User: What chemical problem does this site on the Kazal-like domain-containing protein from Nematostella vectensis pose?

Reply: Much of it is loop, beside a helix and a bit of strand. A binder must cover exposed nonpolar side chains while satisfying nearby polar groups and charges that would otherwise face water. All structures and binding effects here are model predictions, and experiments might show something different.

User: The target sequence is: MPITDSSSNSPCATKVCTSPPHSVCKPVGGVPKCVCPSSCPSFRAVKCGSDGVLYDNQCKMEQAACVKNMTITETPRKSCTG

The starting minibinder is: SNSPTLDQARDLRAWLEQNSNLTRNQIRNIRDWPRRVREAIADGSLKAAMLAAGATEAEYREILREILRILDEIEAMLS

Folding the sequences together gives this model.
């Protein structure tokens, strides 16, 4: 479920972000905008993405999916090592 | 720092303090990490890695105490 800002005066109060994947609504100049995660924790819990890339953790994979505007799902590690 | 695990624990705690609106999927995925750390403590691999990196037994015990304290805090924030 996409996350919305529940503040009563926020332009994001009823906005549901469905694209890009994993985007969240933020007010930008008073206008609701779907933005990608700007930070992730640094711990290593490596995931192989369906795009063939190894990500340090799930958050990094979701951030990449958002920035690239594509679906990235976890795949077997063999897919990332060639 | 002498312990990447301690560094990662501190970073995750700080990140969770700044990122409180997590989905159930995000919470489940983040919970995997403290579980893995506790497994590494239980099977001795954390101790082995820290001693190999040059920590003394006393340093390991002190760092472990701090890791466990932070893991408790992280798990509470994710509960």
């Amino acid at each position: 479920m996409p996350i919305t800002d529940s503040s009563s005066n926020s332009p994001c109060a009823t906005k549901v972000c469905t694209s890009p994947p994993h985007s969240v609504c933020k007010p930008v100049g008073g206008v609701p905008k779907c933005v990608c995660p700007s930070s992730c924790p640094s711990f290593r819990a490596v995931k192989c993405g369906s795009d063939g890339v190894l990500y340090d953790n799930q958050c990094k994979m979701e951030q990449a999916a958002c920035v690239k505007n594509m679906t990235i799902t976890e795949t077997p590690r063999k897919s990332c090592t060639g | 720092s002498n312990s990447p695990t301690l560094d990662q624990a501190r970073d995750l705690r700080a990140w969770l303090e700044q990122n409180s609106n997590l989905t159930r999927n995000q919470i489940r995925n983040i919970r995997d990490w403290p579980r893995r750390v506790r497994e590494a403590i239980a099977d001795g691999s954390l101790k082995a890695a820290m001693l190999a990196a040059g920590a003394t037994e006393a340093e390991y015990r002190e760092i472990l105490r701090e890791i466990l304290r932070i893991l408790d805090e992280i798990e509470a924030m994710l509960s």

The first trial changes binder Asp11→Gly, in helix 1. What happens?

Reply: The predicted effect is negative. Asp11 hydrogen-bonds to both the side chain and backbone of target Ser42, whereas glycine keeps no steady contact. Binder Gln8 gains a hydrogen bond to the backbone of target Arg44, apparently too little to compensate. The parent sequence, meaning the best so far, stays.

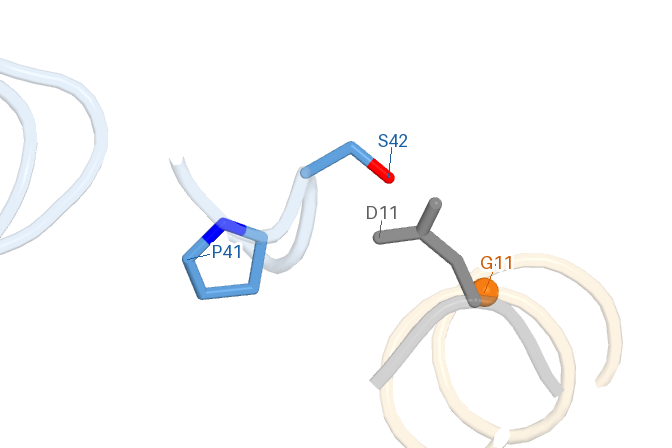
Asp11→Gly near target Pro41 and Ser42, with the old side chain gray, the new one orange and target residues blue. Here and below, any dashes link polar atoms that lie close in one sampled model; the discussion ignores those that don't recur across predictions.

User: What about Asn29→Ser, in the binder's helix 2?

Reply: This is expected to be a weaker binder. Asn29 rests against target Gln58, while serine only grazes Phe43, Ala45 and Gln58. It is probably too short, even though binder Trp15 gains contact with target Ser39.

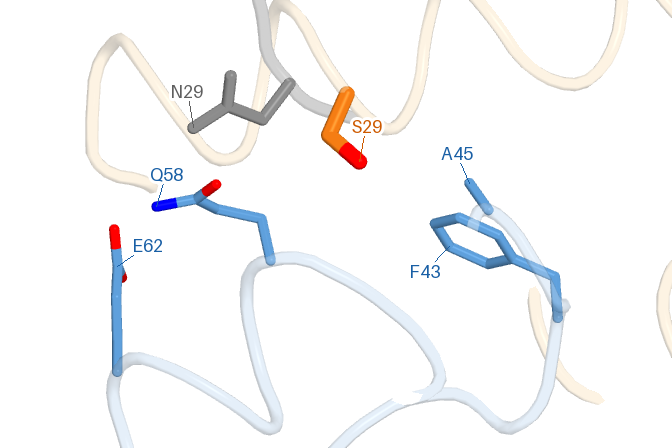
Asn29→Ser with target Phe43, Ala45, Gln58 and Glu62.

User: And Asn29→Leu?

Reply: It is predicted to diminish binding sharply. The contact with target Gln58 gives way to an uncertain binding arrangement. Leucine resembles asparagine in size but cannot hydrogen-bond through its side chain, which may suit these polar surroundings poorly.

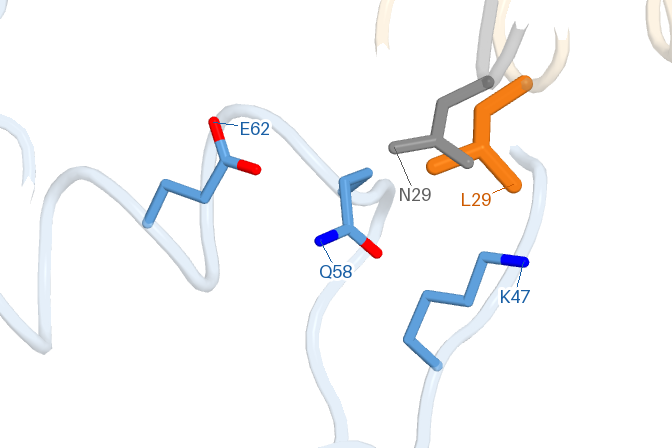
Asn29→Leu with target Lys47, Gln58 and Glu62.

User: How does Asn21→Leu, in a binder loop, fare?

Reply: The predicted effect is about neutral. Asn21 brushes target Ile3 and Thr4; leucine settles against Thr4 and Ser6, and the binder shifts position. This contact near the target's N-terminus brings no evident gain, so the parent sequence stays.

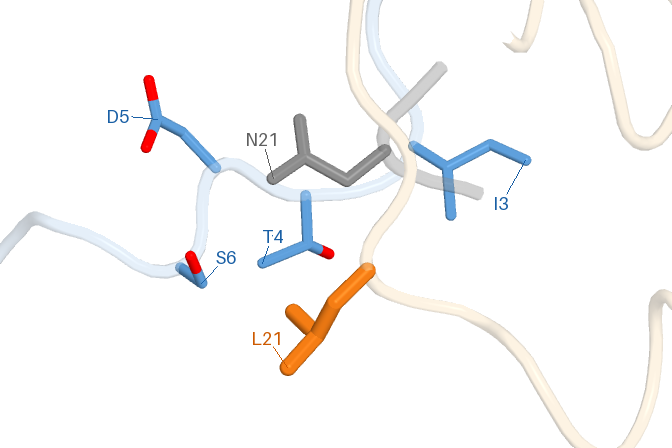
Asn21→Leu with target Ile3, Thr4, Asp5 and Ser6.

User: What does Gln8→Phe do in helix 1?

Reply: The predicted effect is strongly negative. Gln8 lies against target Phe43, but with phenylalanine the binder cannot be placed reliably. Although aromatic rings often pair well, this one may be too bulky, and it removes an amide able to bond to the target's backbone.

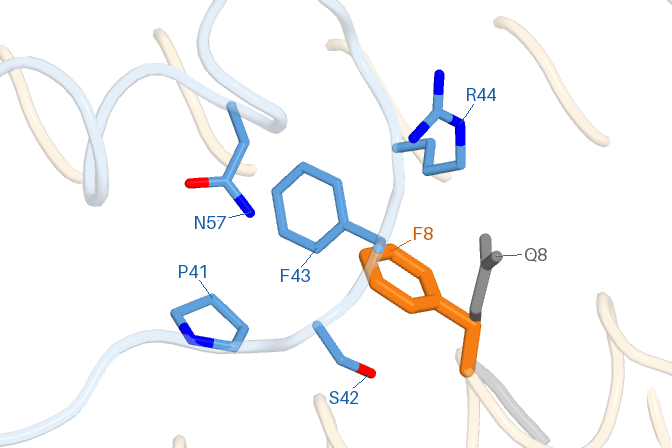
Gln8→Phe, overlaid on the parent's pose, with target Pro41, Ser42, Phe43, Arg44 and Asn57.

User: What about Asn29→Tyr?

Reply: This substitution is predicted to boost binding. Tyrosine keeps asparagine's contact with target Gln58 and extends to Cys59. Binder Gln8 also gains a hydrogen bond to the backbone of target Arg44, and binder Asn25 bonds to target Glu62. Longer reach with a polar tip plausibly helps. Tyr29 enters the parent sequence.

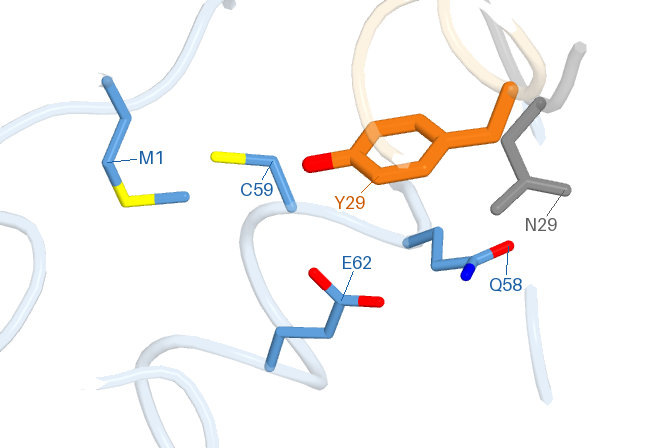
Asn29→Tyr with target Gln58, Cys59 and Glu62.

User: How does Gln26→Asn, also in helix 2, compare?

Reply: A much weaker binder is expected. Gln26 has no steady target contact in this parent, yet shortening it by one carbon leaves the complex poorly defined. The contacts do not explain this.

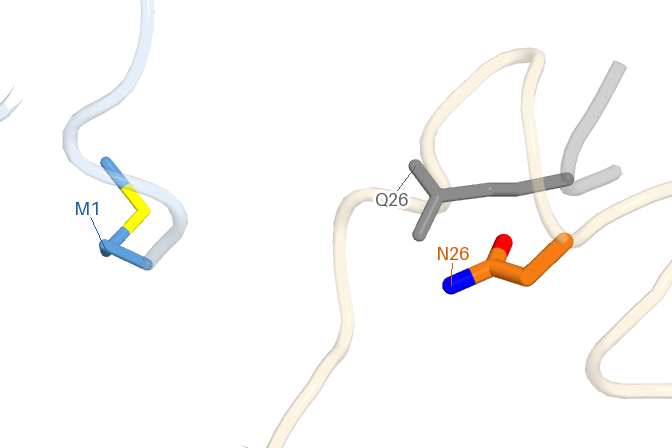
Gln26→Asn with target Met1.

User: And Asn21→Arg?

Reply: Predicted binding is essentially unchanged. Asn21 only skims target Thr4, while arginine forms a salt bridge with Asp5. As with leucine, a new contact here earns nothing clear, perhaps because this end of the target is flexible and exposed. Asn21 stays.

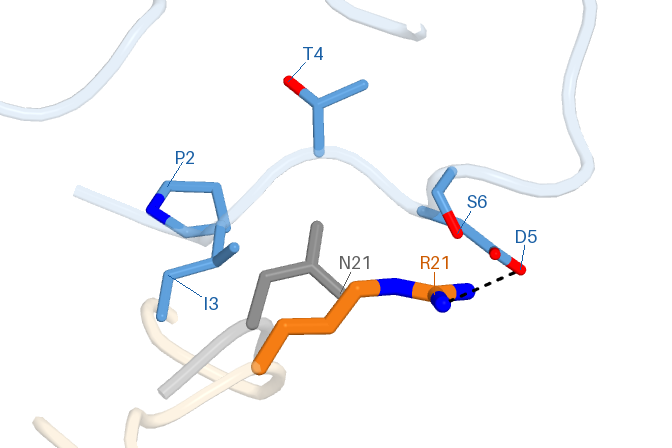
Asn21→Arg with target Ile3, Thr4, Asp5 and Ser6.

User: What comes of Gln26→Ile?

Reply: It is predicted to diminish binding greatly. The binder's placement becomes unreliable, although Gln26 has no lasting contact to lose, so the cause is unclear.

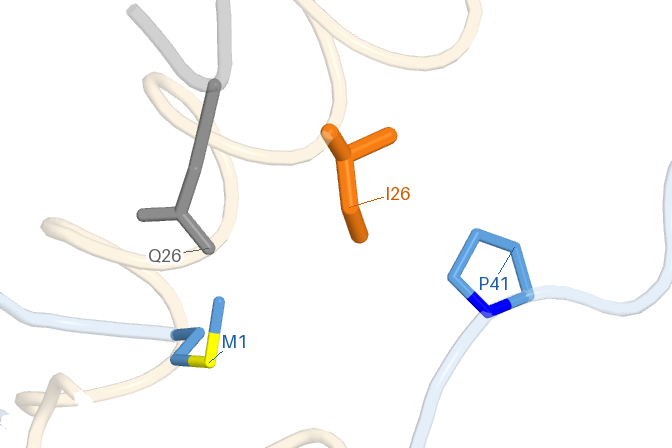
Gln26→Ile, overlaid on the parent's pose, with target Met1 and Pro41.

User: What about Tyr29→Glu?

Reply: The predicted effect is positive. Where tyrosine touches target Gln58 and Cys59, glutamate fits against Phe43, Ala45, Asn57 and Gln58, forms a salt bridge with Lys47 and hydrogen-bonds to the Gln58 backbone. Its flexible stem and charged tip seem to match this mixed pocket.

Elsewhere, binder Trp15 gains a bond to the backbone of target Ser39. Binder Asn25 loses its bond to target Glu62, while binder Thr23 now touches and bonds to that residue. Glu29 is carried forward in the parent sequence.

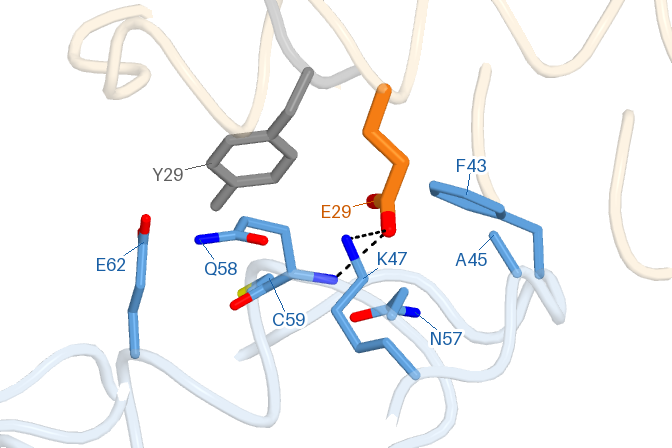
Tyr29→Glu with target Phe43, Ala45, Lys47, Asn57, Gln58, Cys59 and Glu62.

User: How does Asn19→Leu, in the binder's loop, fare?

Reply: This variant is expected to be a far weaker binder. Asn19 only grazes target Ser39, yet leucine leaves no dependable binding arrangement. So light a contact does not explain that; asparagine may help shape the loop.

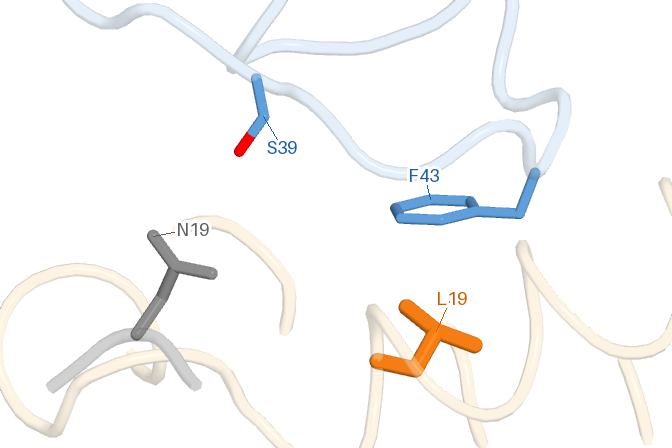
Asn19→Leu, overlaid on the parent's pose, with target Ser39 and Phe43.

User: And Gln26→Ile, now alongside Glu29?

Reply: The predicted effect is again strongly negative. In this parent, Gln26 lies along target Gln58 and Cys59 and hydrogen-bonds to Glu62. With isoleucine, the complex is uncertain. Its branched, nonpolar side chain cannot supply that bond, though this would not explain its cost alongside Tyr29.

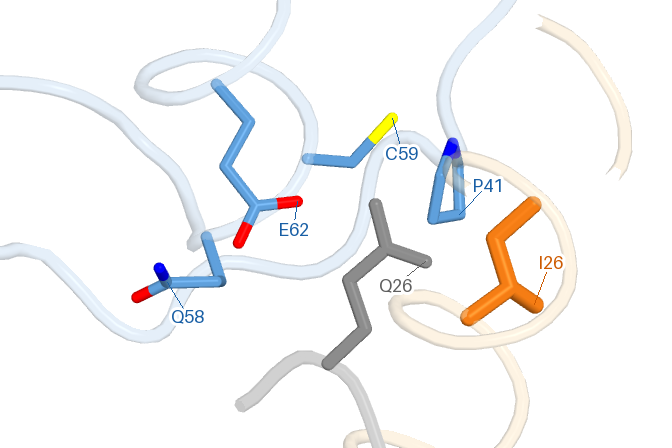
Gln26→Ile, overlaid on the parent's pose, with target Pro41, Gln58, Cys59 and Glu62.

User: What does Pro34→Ile do in helix 2?

Reply: It is predicted to diminish binding. Neither residue holds a steady target contact, but binder Gln8 loses its bond to the backbone of target Arg44, and binder Gln26 loses touch with target Cys59. Proline may set a helix shape that positions other side chains.

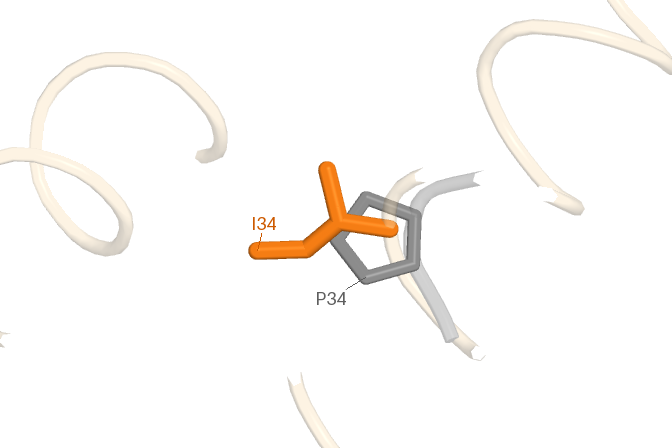
Pro34→Ile, with no target residue close enough to be drawn.

User: What about Gln26→Ser?

Reply: Expect a much weaker binder. Serine keeps glutamine's hydrogen bond to target Glu62 but gives up the contact with Gln58 and Cys59. The bond alone appears insufficient.

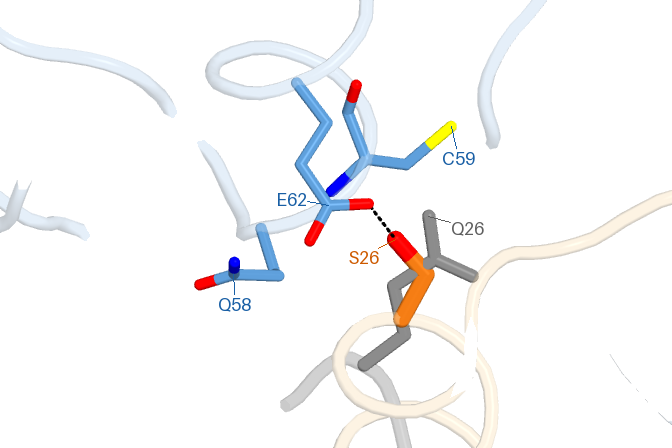
Gln26→Ser with target Gln58, Cys59 and Glu62.

User: And Gln26→Glu?

Reply: The predicted effect is large and negative. Glutamate still lies along target Gln58 and Cys59, but replaces the hydrogen bond to Glu62 with a close, probably repulsive, approach of like charges. Binder Gln8 also loses its bond to the backbone of target Arg44. Taken together, the substitutions here suggest a need for both glutamine's length and its neutral amide.

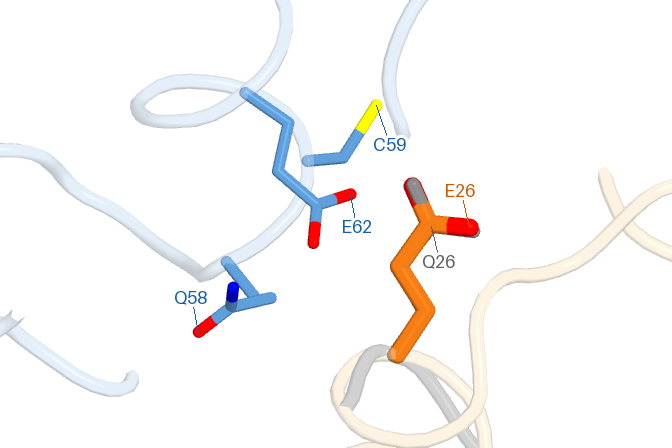
Gln26→Glu with target Gln58, Cys59 and Glu62.

User: How does Glu29→Gly fare?

Reply: It is predicted to diminish binding severely. Glycine merely brushes target Phe43 and Gln58, losing the salt bridge to Lys47 and the bond to the Gln58 backbone. Binder Thr23 also lets go of target Glu62, and binder Asn25 of target Gln58. Glu29 thus seems to steady its neighbours, though glycine may also loosen the helix.

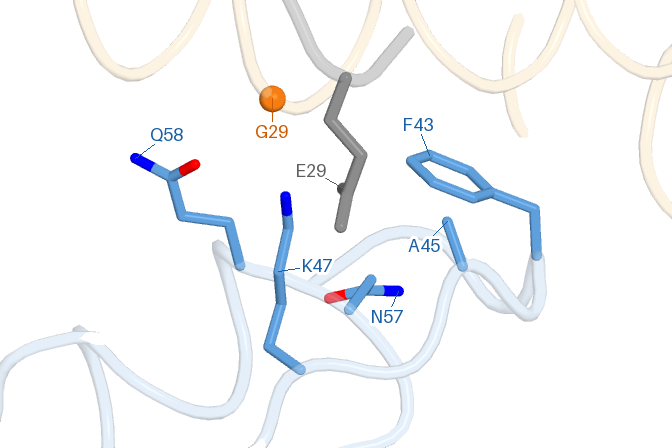
Glu29→Gly with target Phe43, Ala45, Lys47, Asn57 and Gln58.

User: What about Thr23→Ile, in the binder's loop?

Reply: A far weaker binder is expected. Thr23 touches and hydrogen-bonds to target Glu62, whereas isoleucine leaves the binder's position in doubt. Both side chains are branched, so the missing hydroxyl is a plausible cause, though added bulk could contribute.

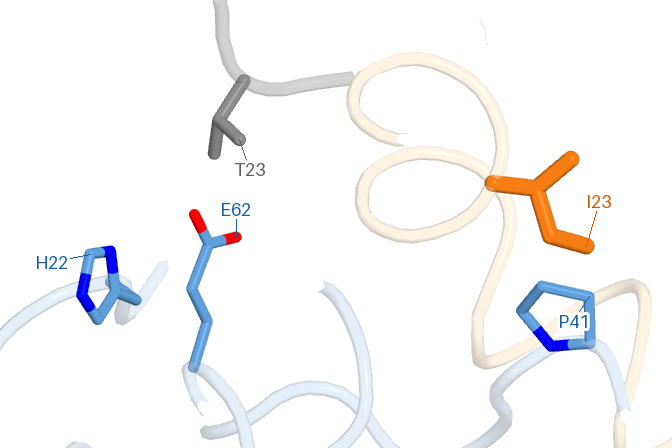
Thr23→Ile, overlaid on the parent's pose, with target His22, Pro41 and Glu62.

User: Which design is best overall?

Reply: The one carrying only Asn29→Glu, reached by way of tyrosine. It is expected to be a stronger binder than the starting design, and its interface is predicted with confidence.

Its sequence is: SNSPTLDQARDLRAWLEQNSNLTRNQIREIRDWPRRVREAIADGSLKAAMLAAGATEAEYREILREILRILDEIEAMLS

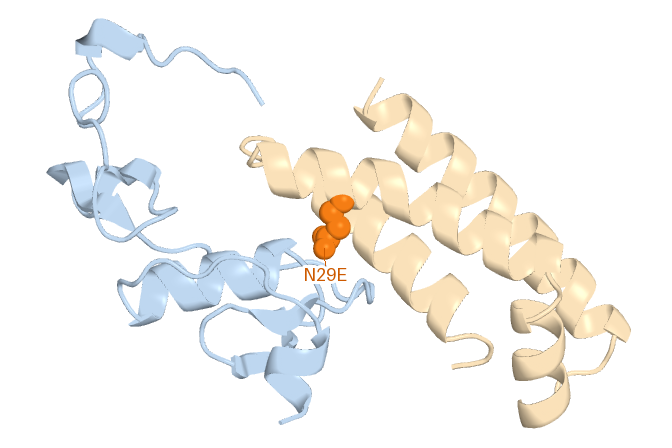
The final complex, with the target pale blue, the binder pale orange and the substituted Glu29 side chain as orange spheres.

User: What does this target want from a binder?

Reply: The predictions favor nonpolar cover surrounded by well-matched polar groups. Binder Leu12, Ile30 and Trp33 cover target Phe43, while Leu12 and Trp15 meet Pro41, although no trial substitutes these residues. Binder Asp11 bonds to target Ser42, and binder Gln8 touches Phe43 while bonding to the Arg44 backbone.

At binder position 29, they favor a long side chain with a polar end, especially glutamate reaching target Lys47. Facing target Glu62, they favor neutral hydrogen-bond donors: threonine at binder position 23 and glutamine at 26, which also lies along target Gln58 and Cys59. New contacts from position 21 offer no clear predicted gain.

In the binder, the predictions argue against shortening positions 11, 26 or 29, placing a negative charge at 26, replacing Pro34 with isoleucine, or trading the polar side chains at 8, 19, 23, 26 and 29 for purely hydrophobic ones.